Substitutions in a minibinder against a Clostridiales acyl carrier protein

The binder covered a patch on the acyl carrier protein of a Clostridiales bacterium where a helix presented both hydrophobic and acidic side chains, flanked by loops. Every statement about binding here was inferred from predicted structures, and neither structures nor outcomes were measured.

Target sequence: MLDKITKVIRDYKEDPDIVITKDTTFAELELDSLATVELVMNLEDELGITIELDQNIKTVGDLIKILEK

Starting binder, 94 residues: SNNNLSPKELAKLEIEVKRTIVKAIKVVKRLAQLLEEAIKGGDKRAVKSLKNILQSILGEMERLVEIIKEAGLPKVLEEQVEEIIETIKKIIAQ

At the start, the binder's first helix lay against target Leu34, Val37, Glu38 and Met41. Its second helix reached from target Asp32 and Ser33 to the loop bearing Leu53, Asp54 and Gln55.

Variant 1. I67T was likely neutral for binding relative to the starting design. At this position in the binder's second helix, neither isoleucine nor the smaller, polar threonine made a lasting target contact. Elsewhere, binder Arg30 gained a salt bridge to target Glu44, while binder Lys23 lost its hydrogen bond to target Tyr12. The starting design was retained.

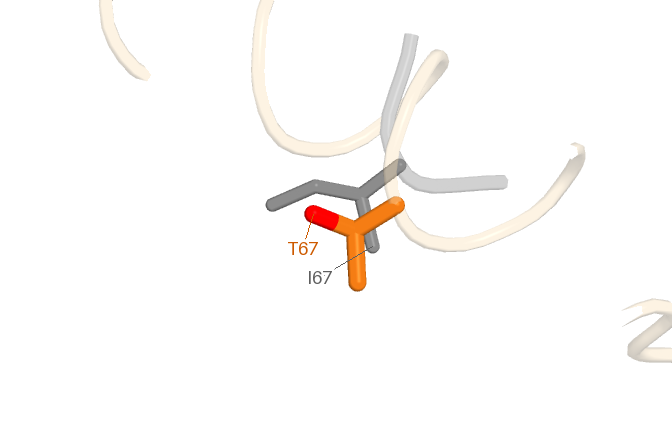
I67T, with no target residue near enough to draw; close-ups show the old side chain in gray, the new one in orange and any target residues in blue. Throughout, dashed lines are the polar contacts of just the one model drawn; only those that persist from model to model count as bonds in the text.

Variant 2. With R30Y in place, predicted binding fell below that of the starting design. Arg30, in the binder's first helix, had packed against target Met41. Tyrosine kept no consistent contact, and the binder settled into a different pose. A rigid, uncharged ring was perhaps a poor replacement for a flexible cation on this acidic surface. The substitution was dropped.

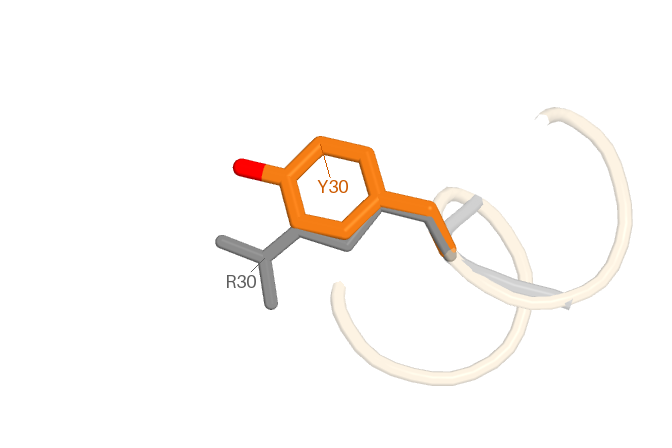
R30Y, with the old binder laid onto the new pose and no target residue near enough to draw.

Variant 3. Carrying K90A, the binder was improved in predicted binding over the starting design. Position 90 lay in the binder's third helix and had no sustained target contact as either lysine or alanine. The salt bridge between binder Arg30 and target Glu44 appeared again, this time with no accompanying loss. It may have helped, but the contacts did not show how a substitution outside the interface brought it about. This became the best design so far.

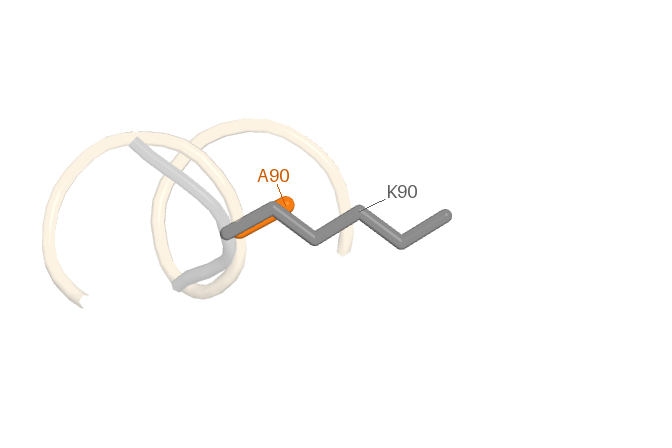
K90A, with no target residue within drawing range.

Variant 4. E70D left the binder's modelled grip about as it was in the best design so far. The substitution shortened an acidic side chain in the binder's second helix while preserving its charge. Neither form engaged the target, which was consistent with the level result. It was not carried forward.

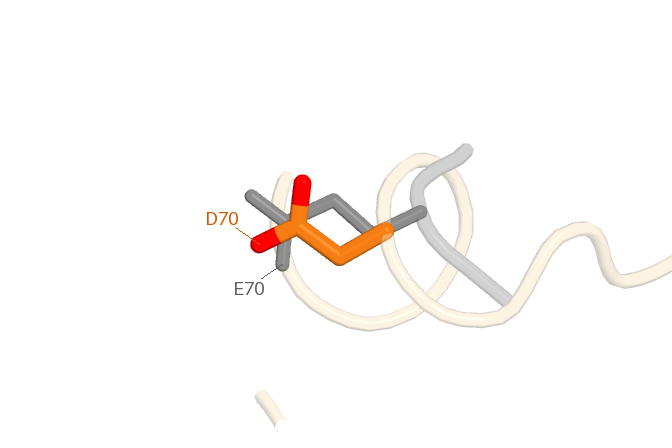
E70D, with no target residue close enough to show.

Variant 5. K23L was predicted to be detrimental to binding relative to the best design so far. Lys23, in the binder's first helix, had packed against target Glu38 and formed a salt bridge with it. Leucine still touched Glu38 and also reached target Leu34, but could not pair with the charge. Binder Lys26 lost its own salt bridge to Glu38, binder Val27 lost contact with that residue, and binder Asn52 left target Gln55. New contacts from binder Ser49 to target Leu53 and Asp54 apparently did not make up for leaving the carboxylate without its partners. Lys23 was kept.

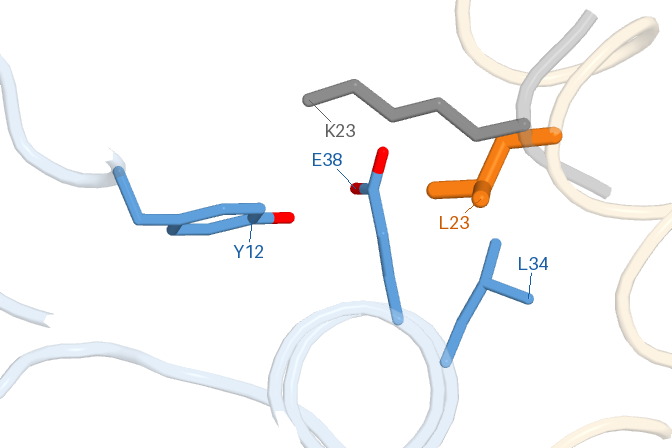
K23L beside target Tyr12, Leu34 and Glu38.

Variant 6. With L34D in place, computed binding rose above that of the best design so far. The binder's own Leu34, in its first helix, had packed against target Leu53, which the shorter aspartate only grazed. Binder Arg30 now packed against Leu53 and hydrogen-bonded to the backbone of target Ile51, while binder Leu31 lost contact with target Val37. The benefit therefore seemed indirect: removing the leucine may have made room for Arg30, and an aspartate one helical turn away may have helped orient it. The design carrying K90A and L34D became the best so far.

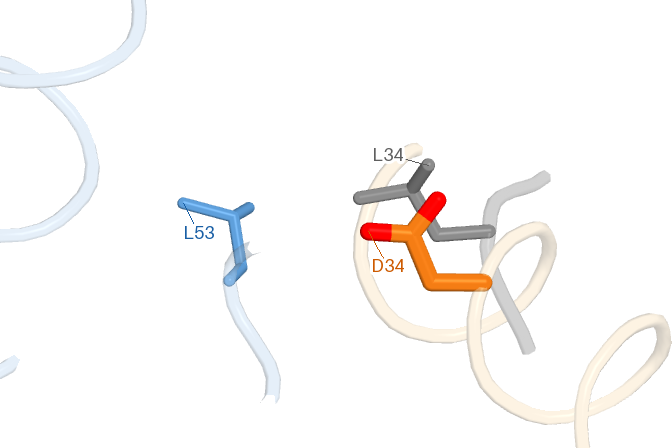
L34D beside target Leu53.

Variant 7. Carrying L50R, the binder was severely impaired in predicted binding compared with the best design so far. Leu50, in the binder's second helix, had packed against target Leu53 and Asp54. Arginine retained contact with Leu53 and hydrogen-bonded to its backbone, but no longer touched Asp54. Binder Lys23 also regained its hydrogen bond to target Tyr12. These contacts did not account for so large a drop, though placing a charge against the hydrophobic Leu53 may have been costly. The substitution was discarded.

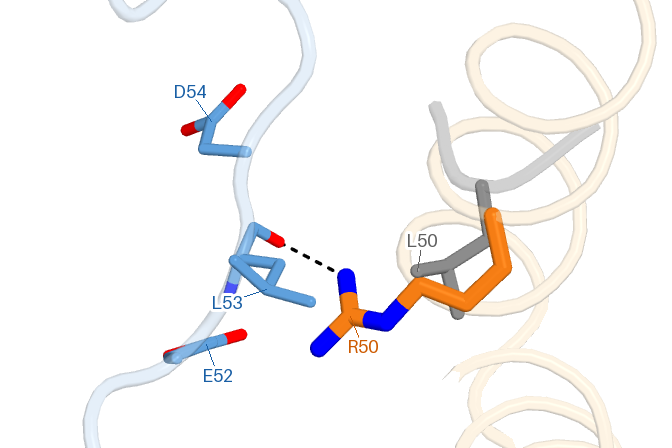
L50R with target Glu52, Leu53 and Asp54.

Variant 8. L50Y kept the predicted hold on the target near that of the best design so far. Like arginine, tyrosine touched target Leu53 without the leucine's contact to Asp54, so losing that contact was unlikely to explain the previous result alone. Binder Ile53 also came to pack against target Leu53. Position 50 thus seemed to tolerate a larger side chain when it offered an uncharged, largely nonpolar surface. With no gain, Leu50 stayed.

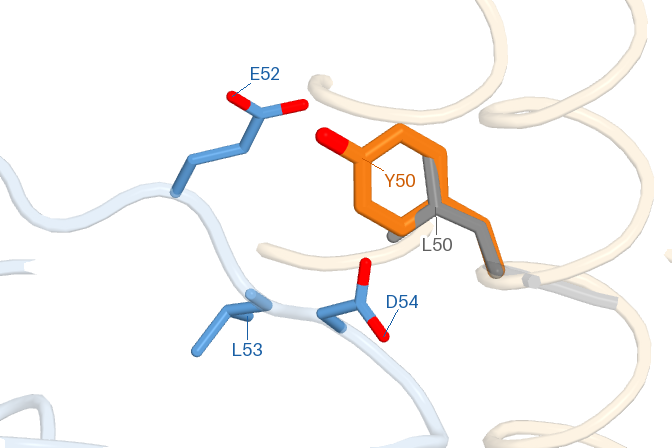
L50Y with target Glu52, Leu53 and Asp54.

Variant 9. M61P was expected to be highly detrimental to binding relative to the best design so far. Binder Met61 had only brushed target Leu34, yet with proline the complex could not be modelled reliably. Proline lacks the backbone amide hydrogen that a helix needs, so it probably distorted the second helix right beside binder Glu60, which contacted the target directly. It was not retained.

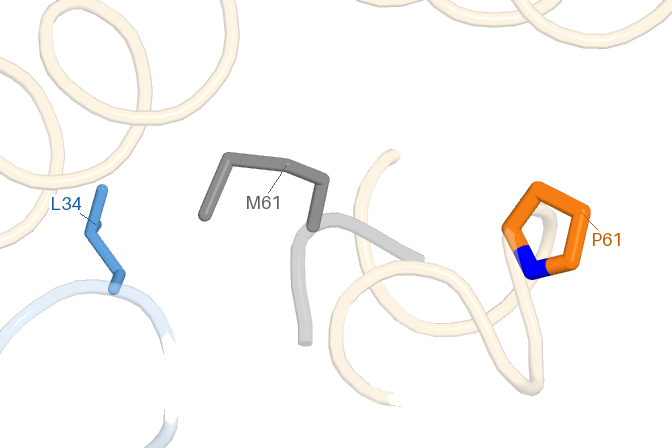
M61P near target Leu34, with the variant laid onto the earlier design's pose.

Variant 10. With E60N in place, predicted binding fell far below that of the best design so far. Glu60, in the binder's second helix, had packed against target Asp32 and Ser33, hydrogen-bonding to the Ser33 side chain and the backbone of Ser33 and Leu34. Asparagine maintained none of this, and binder Lys26 lost its salt bridge to target Glu38. A carboxylate suits the exposed backbone amides at the start of a helix, and that fit apparently outweighed the like charge of nearby Asp32. The shorter, neutral asparagine probably lacked both the reach and the charge. Glu60 was kept.

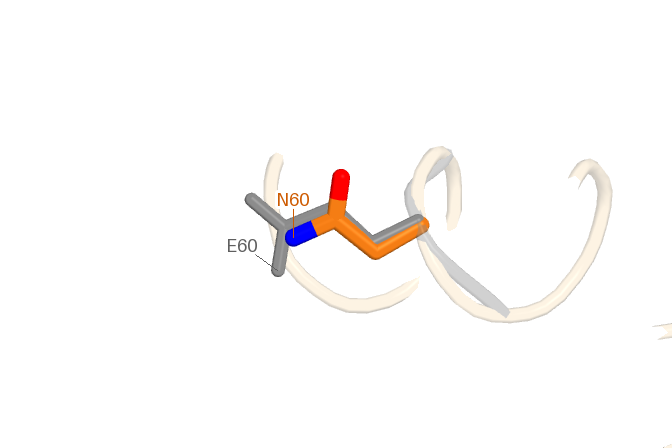
E60N, with the old binder laid onto the new pose and no target residue near enough to draw.

Variant 11. Carrying R30Y, now alongside K90A and L34D, the binder was greatly impaired in computed binding against the best design so far. In this background, binder Arg30 had packed against target Met41 and Leu53, paired with Glu44 and hydrogen-bonded to the Ile51 backbone. Tyrosine again held no stable contact, and the pose changed. The penalty was steeper than in variant 2, plausibly because the arginine had since taken on more of the interface. The variant was set aside.

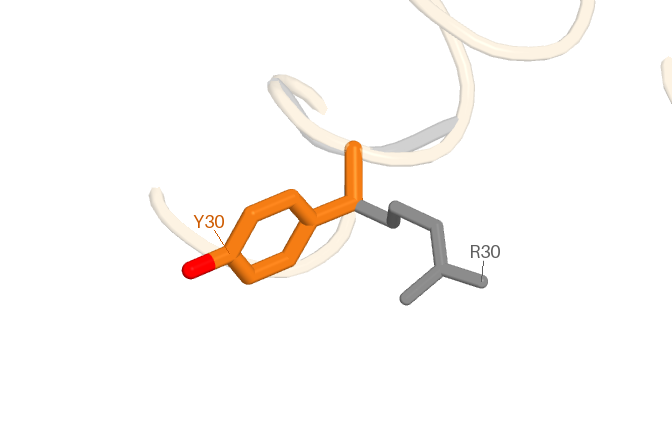
R30Y in the later background, with the old binder laid onto the new pose and no target residue in drawing range.

Variant 12. R30L greatly loosened the binder's modelled grip compared with the best design so far. Leucine might in principle have packed against target Met41 and Leu53, but it could supply neither the salt bridge nor the backbone hydrogen bond. It formed no persistent contact, and the binder took another pose. This suggested that the trouble at position 30 went beyond the bulk of a ring. Arg30 stayed.

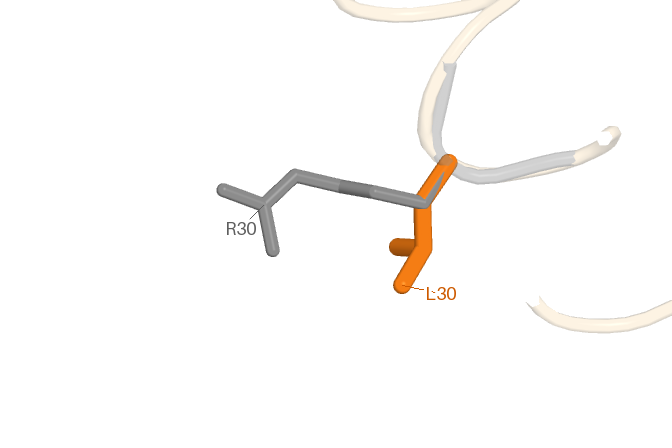
R30L, with the old binder laid onto the new pose and no target residue close enough to show.

Variant 13. R45Y was likely detrimental to binding relative to the best design so far. Arg45, in the binder's second helix, had formed a salt bridge with target Asp54 and hydrogen-bonded to its backbone. Tyrosine made only glancing contact with target Asp54 and Asn56. The acidic loop evidently favored a positive partner, although the cost was smaller than for replacing Arg30 in the same design. The substitution was not kept.

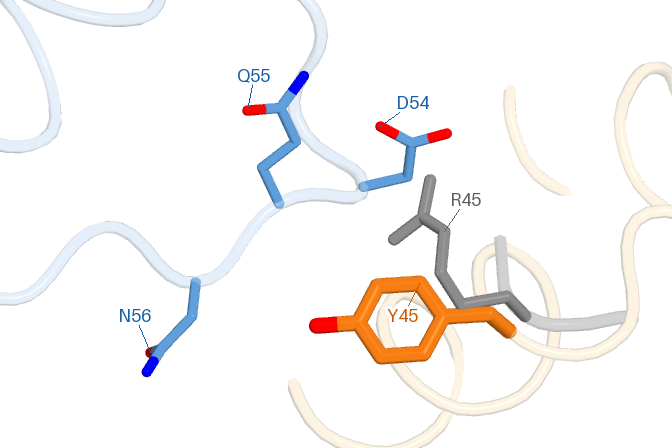
R45Y with target Asp54, Gln55 and Asn56.

Variant 14. With R30M in place, predicted binding dropped steeply from that of the best design so far. Methionine resembled arginine in being long and flexible, yet it kept none of the contacts with target Met41, Glu44, Ile51 or Leu53, and the pose changed. Taken with tyrosine and leucine, this pointed to arginine's charged, hydrogen-bonding tip as the feature holding binder position 30 in place. The arginine was retained.

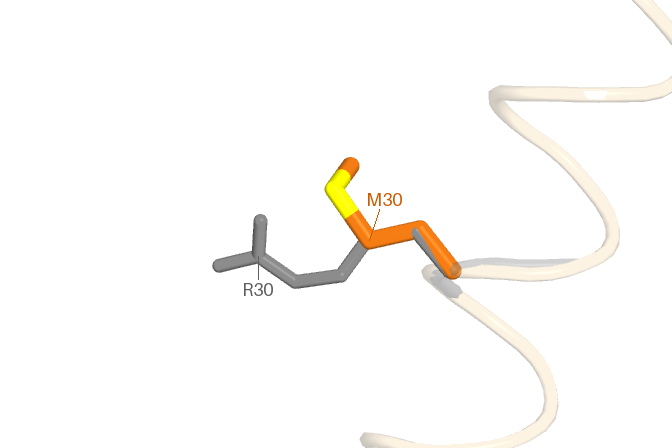
R30M, with the old binder laid onto the new pose and no target residue near enough to draw.

Variant 15. Carrying E60K, the binder was far weaker in predicted binding than the best design so far. On charge alone, lysine might have suited target Asp32, but no trustworthy pose emerged. Lysine cannot accept hydrogen bonds from the backbone amides of target Ser33 and Leu34, which supported the view that these mattered more than the neighboring charge. The variant was discarded.

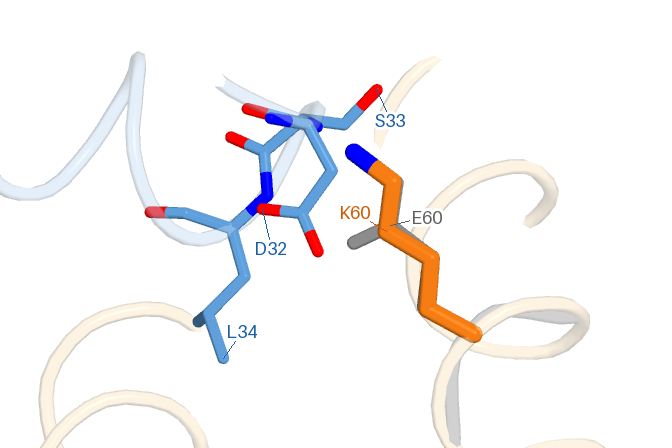
E60K near target Asp32, Ser33 and Leu34, with the variant laid onto the earlier design's pose.

Variant 16. K26A left the computed grip roughly level with that of the best design so far. Lys26, in the binder's first helix, had paired with target Glu38 and packed against Met41. Alanine lost the salt bridge and scarcely reached Met41, while binder Ser49 gained contact with target Gln55. Binder Lys23 remained to partner Glu38, which may explain why this substitution was tolerated whereas K23L, which cost both lysines their salt bridges, was not. It offered no advantage and was not adopted.

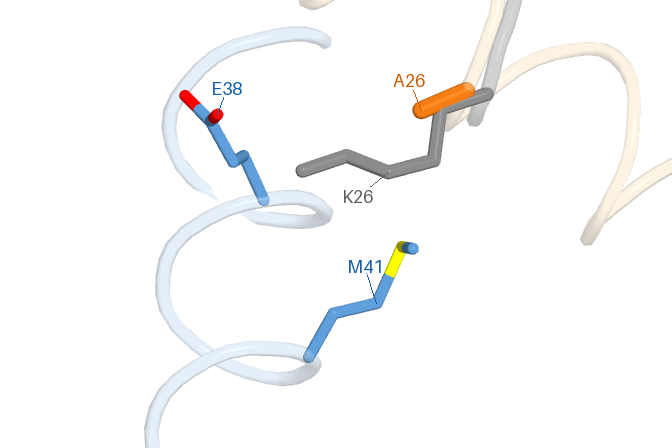
K26A beside target Glu38 and Met41.

Variant 17. E60L was predicted to be strongly detrimental to binding relative to the best design so far. Leucine removed the like charge near target Asp32 but had no way to hydrogen-bond with Ser33 or the adjoining backbone, and the binder could not be placed with confidence. Neutral polar, positive and hydrophobic replacements had all fared poorly, implying a need for the glutamate's carboxylate. The substitution was dropped.

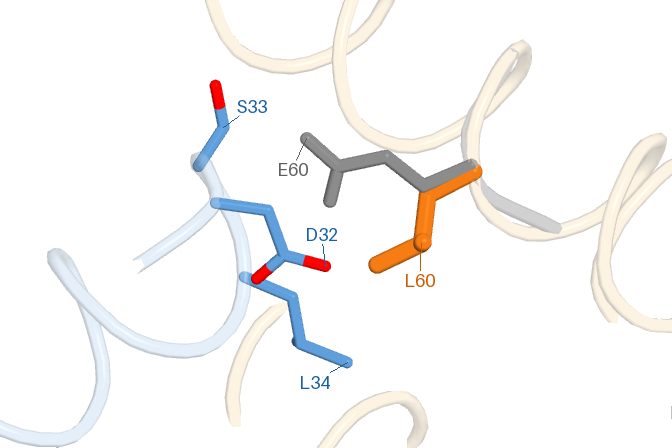
E60L near target Asp32, Ser33 and Leu34, with the variant laid onto the earlier design's pose.

The best design overall was variant 6, carrying L34D and K90A. Its predicted binding was far better than that of the starting design, and its interface was modelled with confidence.

Final binder: SNNNLSPKELAKLEIEVKRTIVKAIKVVKRLAQDLEEAIKGGDKRAVKSLKNILQSILGEMERLVEIIKEAGLPKVLEEQVEEIIETIKAIIAQ

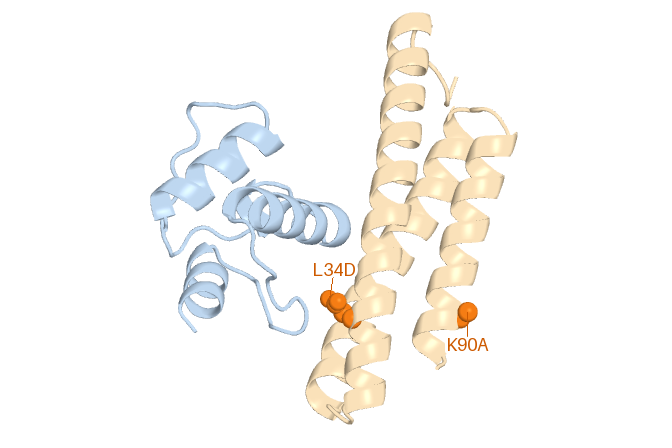
The whole final complex, with the target in pale blue, the binder in pale orange and the side chains changed by L34D and K90A as orange spheres.

For this target, the predictions favored a binder anchored above all by its Glu60 and Arg30. The glutamate accepted hydrogen bonds at target Ser33 and Leu34, while the arginine packed against target Met41 and Leu53 and reached Glu44 and the Ile51 backbone. Positive side chains at binder positions 23 and 45 were favored opposite target Glu38 and Asp54, whereas binder Lys26 appeared dispensable. Binder position 50 suited leucine or tyrosine against target Leu53, and aspartate was preferred to leucine at binder position 34. Binder Ala24, Val27 and Ile57 supplied nonpolar packing around target Leu34, though they were never varied.

The predictions argued against replacing either anchor, putting arginine at binder position 50 or placing proline in the contacting helix. They also cautioned against judging by net charge alone, since this acidic target favored a well-placed glutamate over a lysine right beside its own Asp32.